# A minibinder against a GlxA family transcriptional regulator

The target was a GlxA family transcriptional regulator with an amidase domain, from Actinomycetes, possibly represented here by a single domain.

Target sequence: MATRVARGIVAAPHREGGQAQYVTRPAAPPERGALSVTMDWALRNLDAPLTVADLAAHASVSERTFARIFTAQLGVSPIRWLTAARIGRARELLETTSADVDHIGRACGLGSPANFRHHFRRATGTTPTGYRRTFGAGPAA

Starting binder sequence: SEQEKAMPLVWVFPDALFKYLRLISEAETPEERERLLREGLEEFERKARETGASEGAIRFLLDSLRHALRSKIREKDQ

Modelled complex:
């Protein structure tokens, strides 16, 4: 029997609390519904070392099929999307916490500090430390 | 250039998402949270259209943004 979310993708907080393991959702085209469900899952799990293979597995399709339907829908590759989402989360943490910069990069699934700084600079035009100094809740030095 | 315009959608969505999640979390009344939801969707749509993104991508991300922000509102109310 399927123990995984068969019924409630919308507001499925019951799954985290050990509630009913099914989800109720509106009827939707399979690939469109699967893409929405997988993206929501990914956005809630950015701290995990998610790969395109993981997204494809979650959606129950091959990597090639996943990349094709994702790019057709959004005009951007899944990898670029994940990186942008992770950078967005990192900006939030830089603004709202005093956590160490390298720890933030790892916590957002951006890998090594060098990789984090590279993507962050390309996305924002500044370093993580510089961003925090400008946009944090105050001098976080 | 077209490359820079195609790129901005991928940044516009997370910027709007995290900005409005924070603003809704900080708001004190249900009325203000509903207003912020509408503002966030309008701001995202406006900026997304400036990127030259397809209508399909914009609609998909608007729905995603609406879902995320309504979930935050539900968490904050009753």
């Amino acid at each position: 029997m399927a123990t995984r979310v068969a019924r409630g993708i919308v507001a499925a907080p019951h799954r985290e609390g050990g509630q009913a393991q099914y989800v109720t959702r509106p009827a939707a085209p399979p690939e469109r519904g699967a893409l929405s469900v997988t993206m929501d899952w990914a956005l809630r799990n950015l701290d995990a070392p998610l790969t395109v293979a993981d997204l494809a597995a979650h959606a129950s399709v091959s990597e090639r099929t996943f990349a094709r339907i994702f790019t057709a829908q959004l005009g951007v590759s899944p990898i670029r999307w994940l990186t942008a989402a992770r950078i967005g989360r990192a900006r939030e943490l830089l603004e709202t916490t005093s956590a160490d910069v390298d720890h933030i990069g790892r916590a957002c699934g951006l890998g090594s500090p060098a990789n984090f700084r590279h993507h962050f600079r390309r996305a924002t035009g500044t370093t993580p430390t510089g961003y925090r100094r400008t946009f944090g809740a105050g001098p976080a030095a | 250039s077209e490359q820079e315009k195609a790129m901005p959608l991928v940044w516009v969505f997370p910027d709007a998402l995290f900005k409005y999640l924070r603003l809704i979390s900080e708001a004190e009344t249900p009325e203000e949270r509903e207003r912020l939801l509408r503002e966030g969707l309008e701001e995202f749509e406006r900026k997304a259209r400036e990127t030259g993104a397809s209508e399909g991508a914009i609609r998909f991300l608007l729905d995603s943004l609406r879902h995320a922000l309504r979930s935050k509102i539900r968490e904050k109310d009753q």

All structures and outcomes below were computed predictions, and none was confirmed by experiment.

## The aromatic side chains at binder positions 18 and 60

Predicted binding after Phe18→Val/Leu61→Phe/Arg74→Lys deteriorated sharply. In the starting binder, Phe18 lay against target Gly88, Arg89 and Glu92, Leu61 met target Leu74, and Arg74 had no regular partner. The mutant could not be placed reliably on the target. Lost surface at position 18 or crowding at 61 may have been responsible, and the starting design remained the current lead.

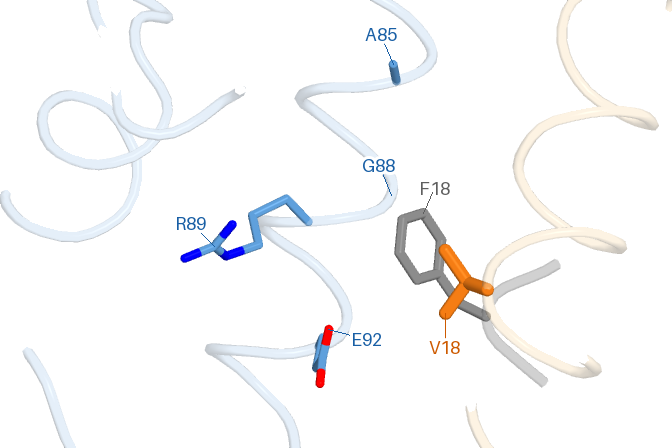
Binder Phe18→Val beside target Ala85, Gly88, Arg89 and Glu92, with the old side chain in gray, the new one in orange and target residues in blue. These views use one predicted model apiece and draw its polar contacts as dashes; only those that persist from model to model count as bonds in the text.

Phe60→Lys was a probable impairment, and a large one, in the prediction. Phe60, on the binder's third helix, had rested among target Leu35, Ser36, Met39, Gln73 and Leu74. With lysine, no dependable binding mode emerged, presumably because a flexible, charged chain was a poor substitute for a ring in this largely nonpolar site.

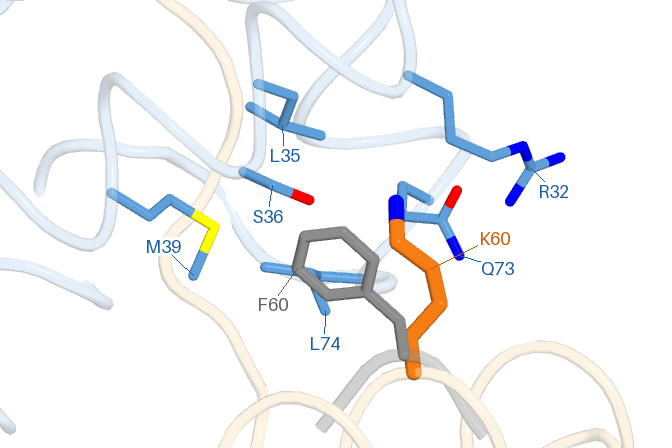
Binder Phe60→Lys, overlaid on the earlier pose, among target Leu35, Met39, Gln73 and Leu74.

Modelling of Gln3→Glu/Phe18→Trp indicated improved binding. Binder position 3 had no stable contact before or after. Trp18 kept the contacts with target Gly88 and Arg89 and reached Leu46 in place of Glu92, while the binder shifted and its Arg22 gained a salt bridge to target Glu92. The larger indole plausibly covered this surface better, although neither change was tested alone. Both were carried forward in the current lead.

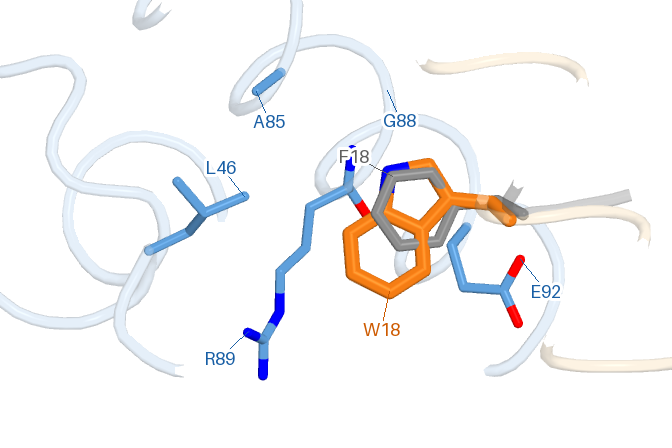
Binder Phe18→Trp beside target Leu46, Gly88, Arg89 and Glu92.

After Trp18→Val/Ala57→Tyr/Leu61→Tyr, computed binding fell far below that of the current lead. The mutant had no convincing placement. Valine removed the ring that had spanned target Leu46, Gly88 and Arg89, while bulky tyrosines replaced binder Ala57 and Leu61, both neighbours of target Leu74. Either a gap at one site or overfilling at the other could have accounted for the loss.

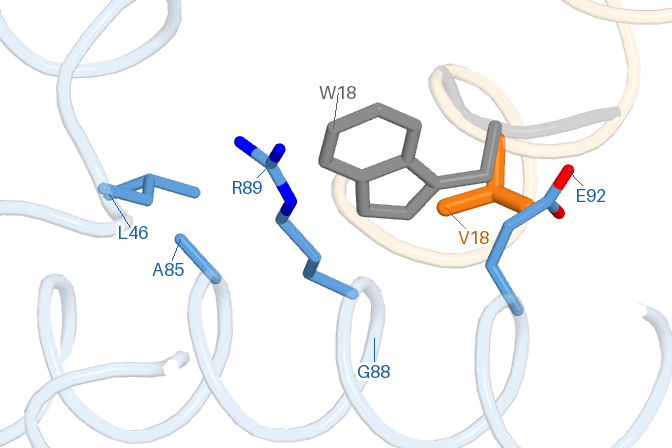
Binder Trp18→Val, overlaid on the earlier pose, near target Leu46, Gly88 and Arg89.

Trp18→Arg alone was predicted to be a severe impairment. The indole's contacts with target Leu46, Gly88 and Arg89 gave way to an uncertain complex. A long side chain was evidently not enough: arginine lacks the broad nonpolar face of tryptophan, and it may also have been repelled by target Arg89.

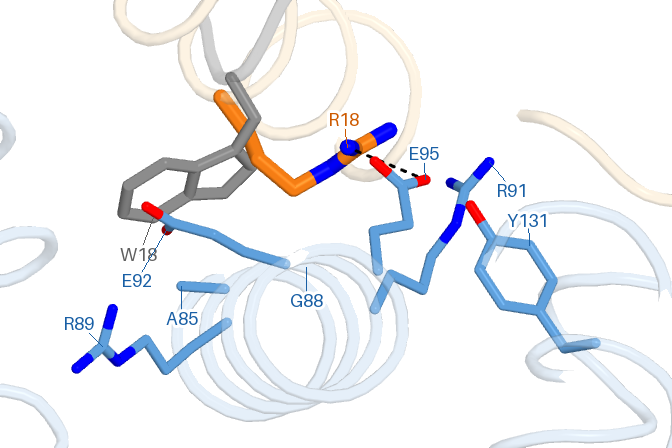
Binder Trp18→Arg with target Gly88, Arg89, Arg91 and Glu92.

## Around target Arg91, Arg44 and Asp40

The calculation for Asp15→Glu/Ser71→Asp gave greatly impaired binding. Binder Glu15 preserved the salt bridge to target Arg91, but Asp71 lost the hydrogen bond that serine had made to target Arg44, despite its complementary charge. Binder Trp18 also came away from target Gly88. These polar contacts may have depended on geometry as much as on charge.

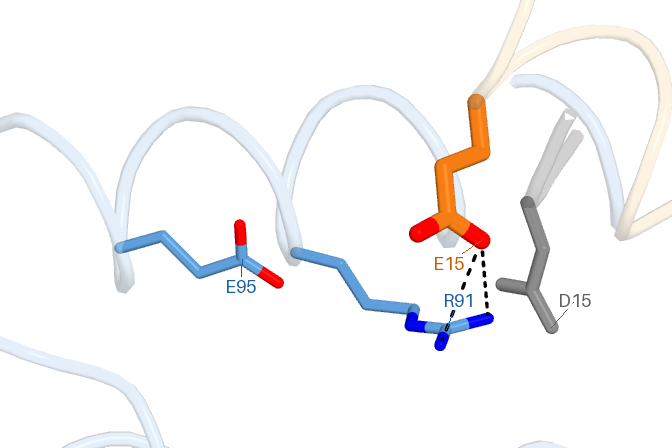
Binder Asp15→Glu beside target Arg91 and Glu95.

Predicted binding improved after Arg49→Lys/His67→Tyr/Asp77→Ser. Binder His67 had only grazed target Asp40, whereas Tyr67 lay across Ser36, Val37 and Asp40, and binder Pro14 gained a contact with target Gly88. Binder positions 49 and 77 had no lasting partners in either form. The tyrosine's larger ring was therefore the likeliest cause, though it was not isolated. All three changes entered the current lead.

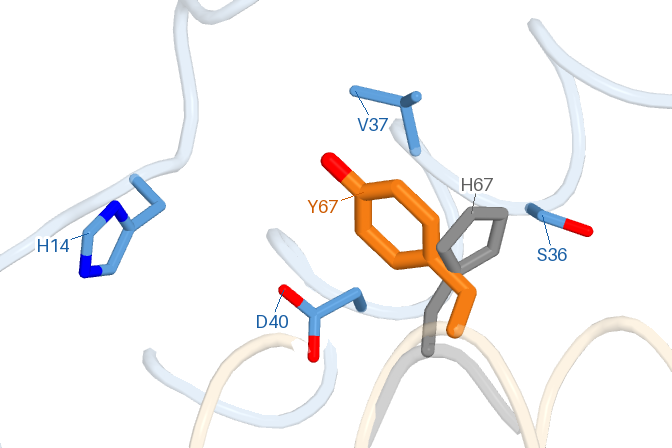
Binder His67→Tyr beside target Ser36, Val37 and Asp40.

## Binder Trp18, Arg22 and the serines of the third helix

Glu3→Gln/Trp18→Pro/Glu26→Lys was computed to be a major setback. In the current lead, Glu3 formed a salt bridge with target Arg80, while Glu26 had no consistent contact. Binder Trp18 touched target Leu43, Leu46, Gly88, Arg89 and Glu92 and donated a hydrogen bond to the backbone of Ala85. The mutant found no reliable position. Glutamine could not supply the charge, and proline could not replace the indole and may also have distorted the helix.

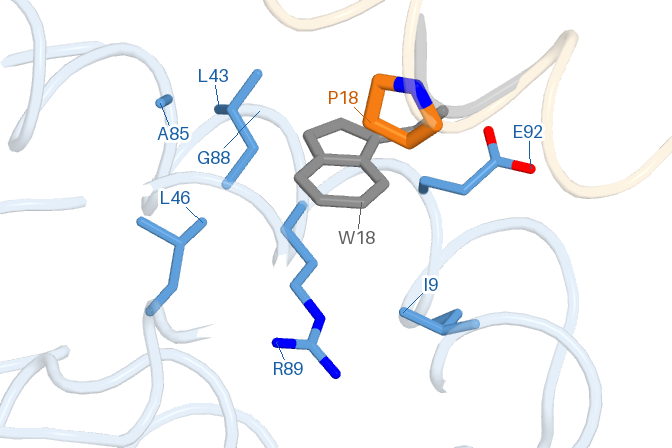
Binder Trp18→Pro, overlaid on the earlier pose, near target Leu43, Leu46, Ala85 and Arg89.

For Arg22→Lys/Ser64→Tyr, the model indicated much weaker binding. Binder Arg22 had paired with target Glu92 and leaned on Thr96, and lysine did neither. At binder position 64, serine's contact with target Met39 was exchanged for a hydrogen bond to Asp40 and packing against Asp40 and Leu43. Binder Glu3 gained contacts with target Val76, Ser77 and Arg80, but binder Phe13 and Leu17 left target Leu43, and binder Pro14 left target Gly88. The new interactions apparently did not repay those lost.

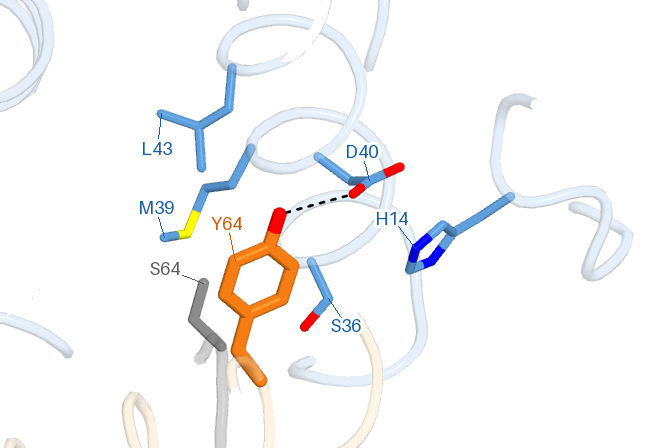
Binder Ser64→Tyr among target Ser36, Met39, Asp40 and Leu43.

Expected binding dropped steeply after Arg22→Tyr. The tyrosine merely brushed target Glu92, with no salt bridge and no contact with Thr96. Binder Phe13 and Pro14 again parted from target Leu43 and Gly88, respectively. Together with the lysine mutant, this suggested that the site favored arginine's reach and guanidinium group as well as its charge.

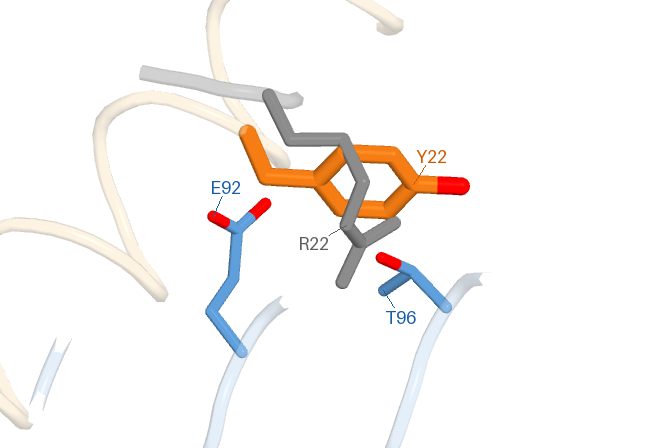
Binder Arg22→Tyr beside target Glu92 and Thr96.

Ser71→Ile was a probable large impairment, according to the model. In the current lead, Ser71 made only glancing contact with target Asp40 and Arg44. Isoleucine still skimmed Arg44, and binder Pro14 lost target Gly88. A branched nonpolar group may have suited this charged patch poorly, but such small differences in contact did not explain the size of the loss.

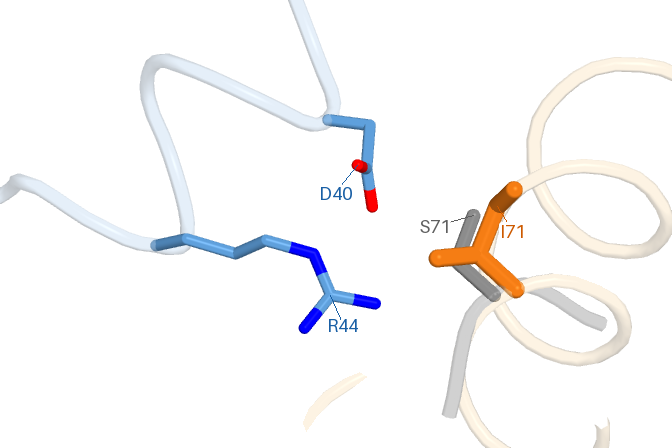
Binder Ser71→Ile beside target Asp40 and Arg44.

## The salt bridges to target Arg32, Arg44 and Arg80

The prediction for Arg22→Lys/Asp63→Leu was severely impaired binding. Binder Asp63 had formed a salt bridge with target Arg32, as had binder Arg22 with target Glu92, and the mutant yielded no trustworthy complex. Leucine could not pair with arginine, but Lys22 had already appeared in another poor mutant, so the blame could not be assigned.

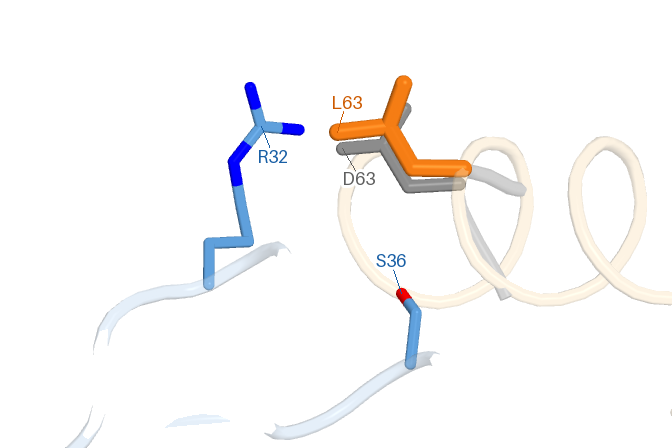
Binder Asp63→Leu, overlaid on the earlier pose, near target Arg32 and Ser36.

Modelled binding after Leu61→Arg/Asp63→Asn/Ala68→Leu deteriorated greatly. No well-defined arrangement remained. The changes put a charge where binder Leu61 had met target Leu74, neutralized the partner of target Arg32, and enlarged an alanine lying just within reach of target Asp40 and Arg44. Any of these could have contributed.

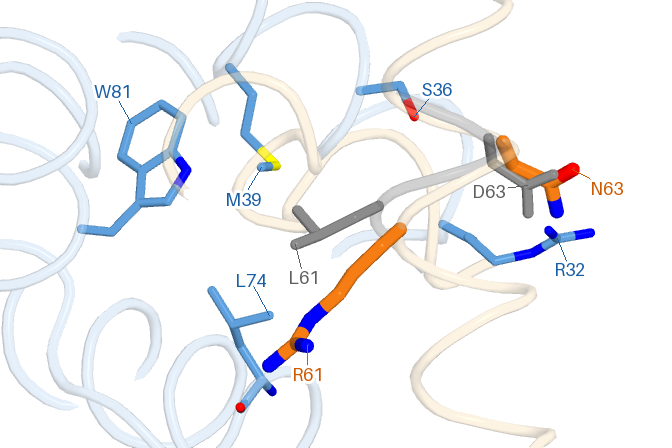
Binder Leu61→Arg/Asp63→Asn, overlaid on the earlier pose, with target Arg32, Met39, Leu74 and Trp81.

Glu3→Trp/Arg59→Glu/Glu75→Val amounted to a heavy predicted loss. Binder Trp3 spread over target Arg80, Thr83, Ala84 and Ala123, at the cost of the salt bridge to Arg80. Binder Val75 gave up the salt bridge to target Arg44, while position 59 stayed in marginal contact with target Arg32. The binder moved, separating its Ala6, Met7 and Pro14 from target Gly75, Val76 and Gly88, respectively. Added aromatic surface seemingly could not offset the lost charge pairs and packing.

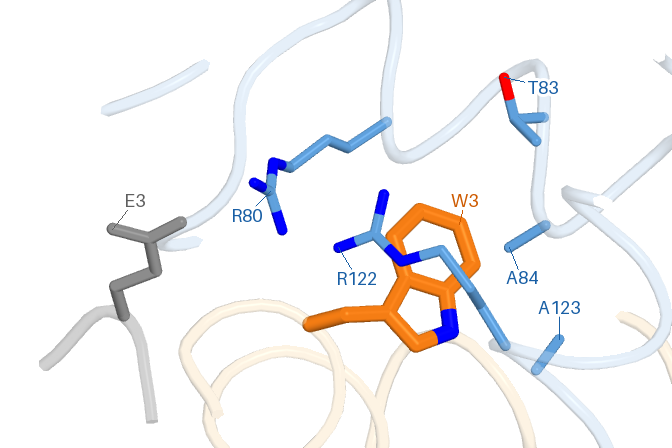
Binder Glu3→Trp, with the old binder overlaid on the new pose, near target Arg80, Thr83, Ala84 and Ala123.

## The first helix over target Ala84

Modelling of Pro14→Val showed improved binding. Proline had contacted target Ala85 and Gly88, and valine kept both while adding Ala84. Binder Glu3 gained packing against target Val76 and hydrogen bonds to the backbone and side chain of Ser77, although binder Phe13 lost target Leu43. Valine probably fitted these small target residues well, and it restored a backbone NH that may have regularized the helix. This mutant became the current lead.

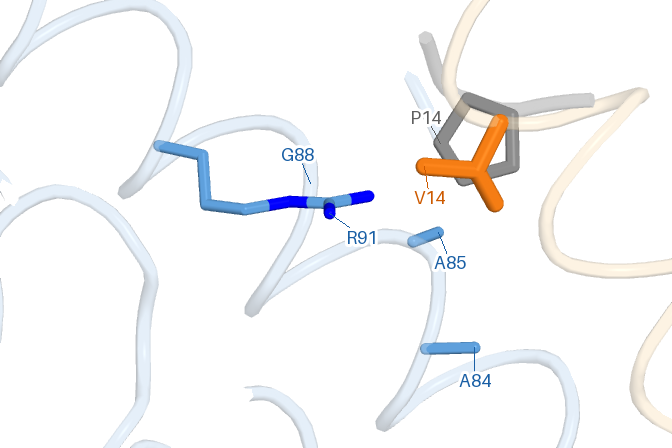
Binder Pro14→Val beside target Ala84, Ala85 and Gly88.

Predicted binding after Val10→Leu/Trp11→Met/Lys19→Trp was far poorer. Binder Leu10 kept target Leu74 but traded Val76 for Trp81 and Ala84. Binder Trp11 had covered target Ala84, Ile87 and Ala123, whereas methionine met only Arg91, and binder Trp19 lost lysine's faint contact with target Glu92. The hydrogen bonds from binder Glu3 to target Ser77 disappeared, as did the contact of binder Met7 with target Arg80. Removal of the indole at position 11 was a plausible but unproven cause.

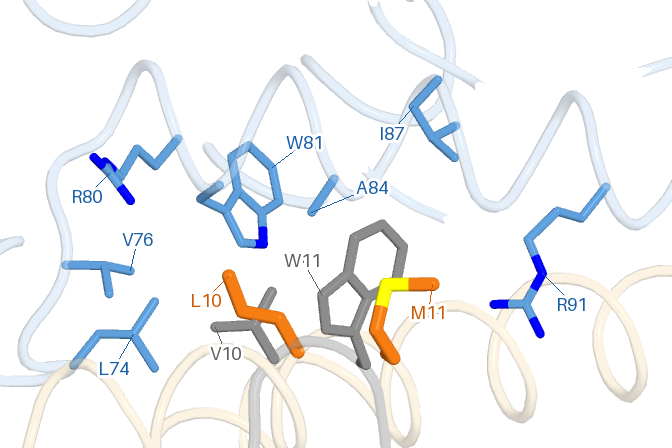
Binder Val10→Leu/Trp11→Met among target Leu74, Val76, Trp81, Ala84, Ile87 and Arg91.

## The interface as a whole

The best design overall carried Gln3→Glu/Pro14→Val/Phe18→Trp/Arg49→Lys/His67→Tyr/Asp77→Ser. Its predicted binding was far better than that of the starting binder, and its interface was modelled with confidence.

Final binder sequence: SEEEKAMPLVWVFVDALWKYLRLISEAETPEERERLLREGLEEFERKAKETGASEGAIRFLLDSLRYALRSKIREKSQ

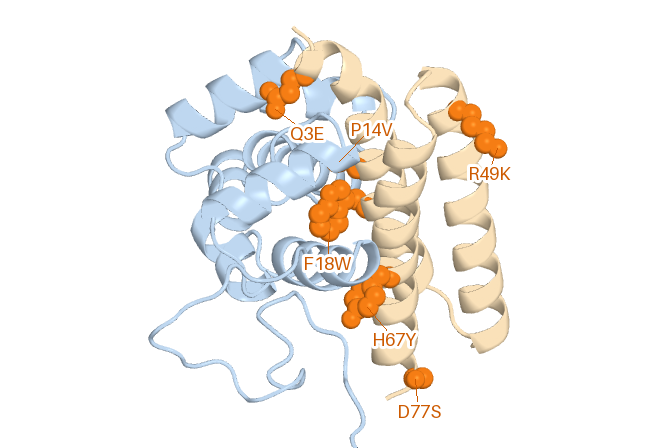
The whole final complex, with the target in pale blue, the binder in pale orange and side chains that differ from the start as orange spheres.

The predictions favored a binder that presented nonpolar side chains from its first and third helices, bordered by charge pairs. Single changes gave the clearest support to tryptophan at binder position 18, against target Leu46, Gly88 and Arg89; phenylalanine at 60, among target Leu35, Met39 and Leu74; and valine over proline at 14, on target Ala84, Ala85 and Gly88. They also supported arginine at 22, facing target Glu92, and a small polar serine at 71, near target Arg44.

Combined changes pointed less directly to binder Tyr67 over target Val37, to retaining binder Val10, Trp11, Ala57 and Leu61, and to acidic residues at binder positions 3, 63 and 75, opposite target Arg80, Arg32 and Arg44. Binder Asp15 supplied a further salt bridge, to target Arg91. The predictions disfavored exchanging the interface aromatics for small or charged residues and removing salt bridge partners, and mutants that added bulk at binder positions 57, 61, 64, 68 or 71 all fared poorly.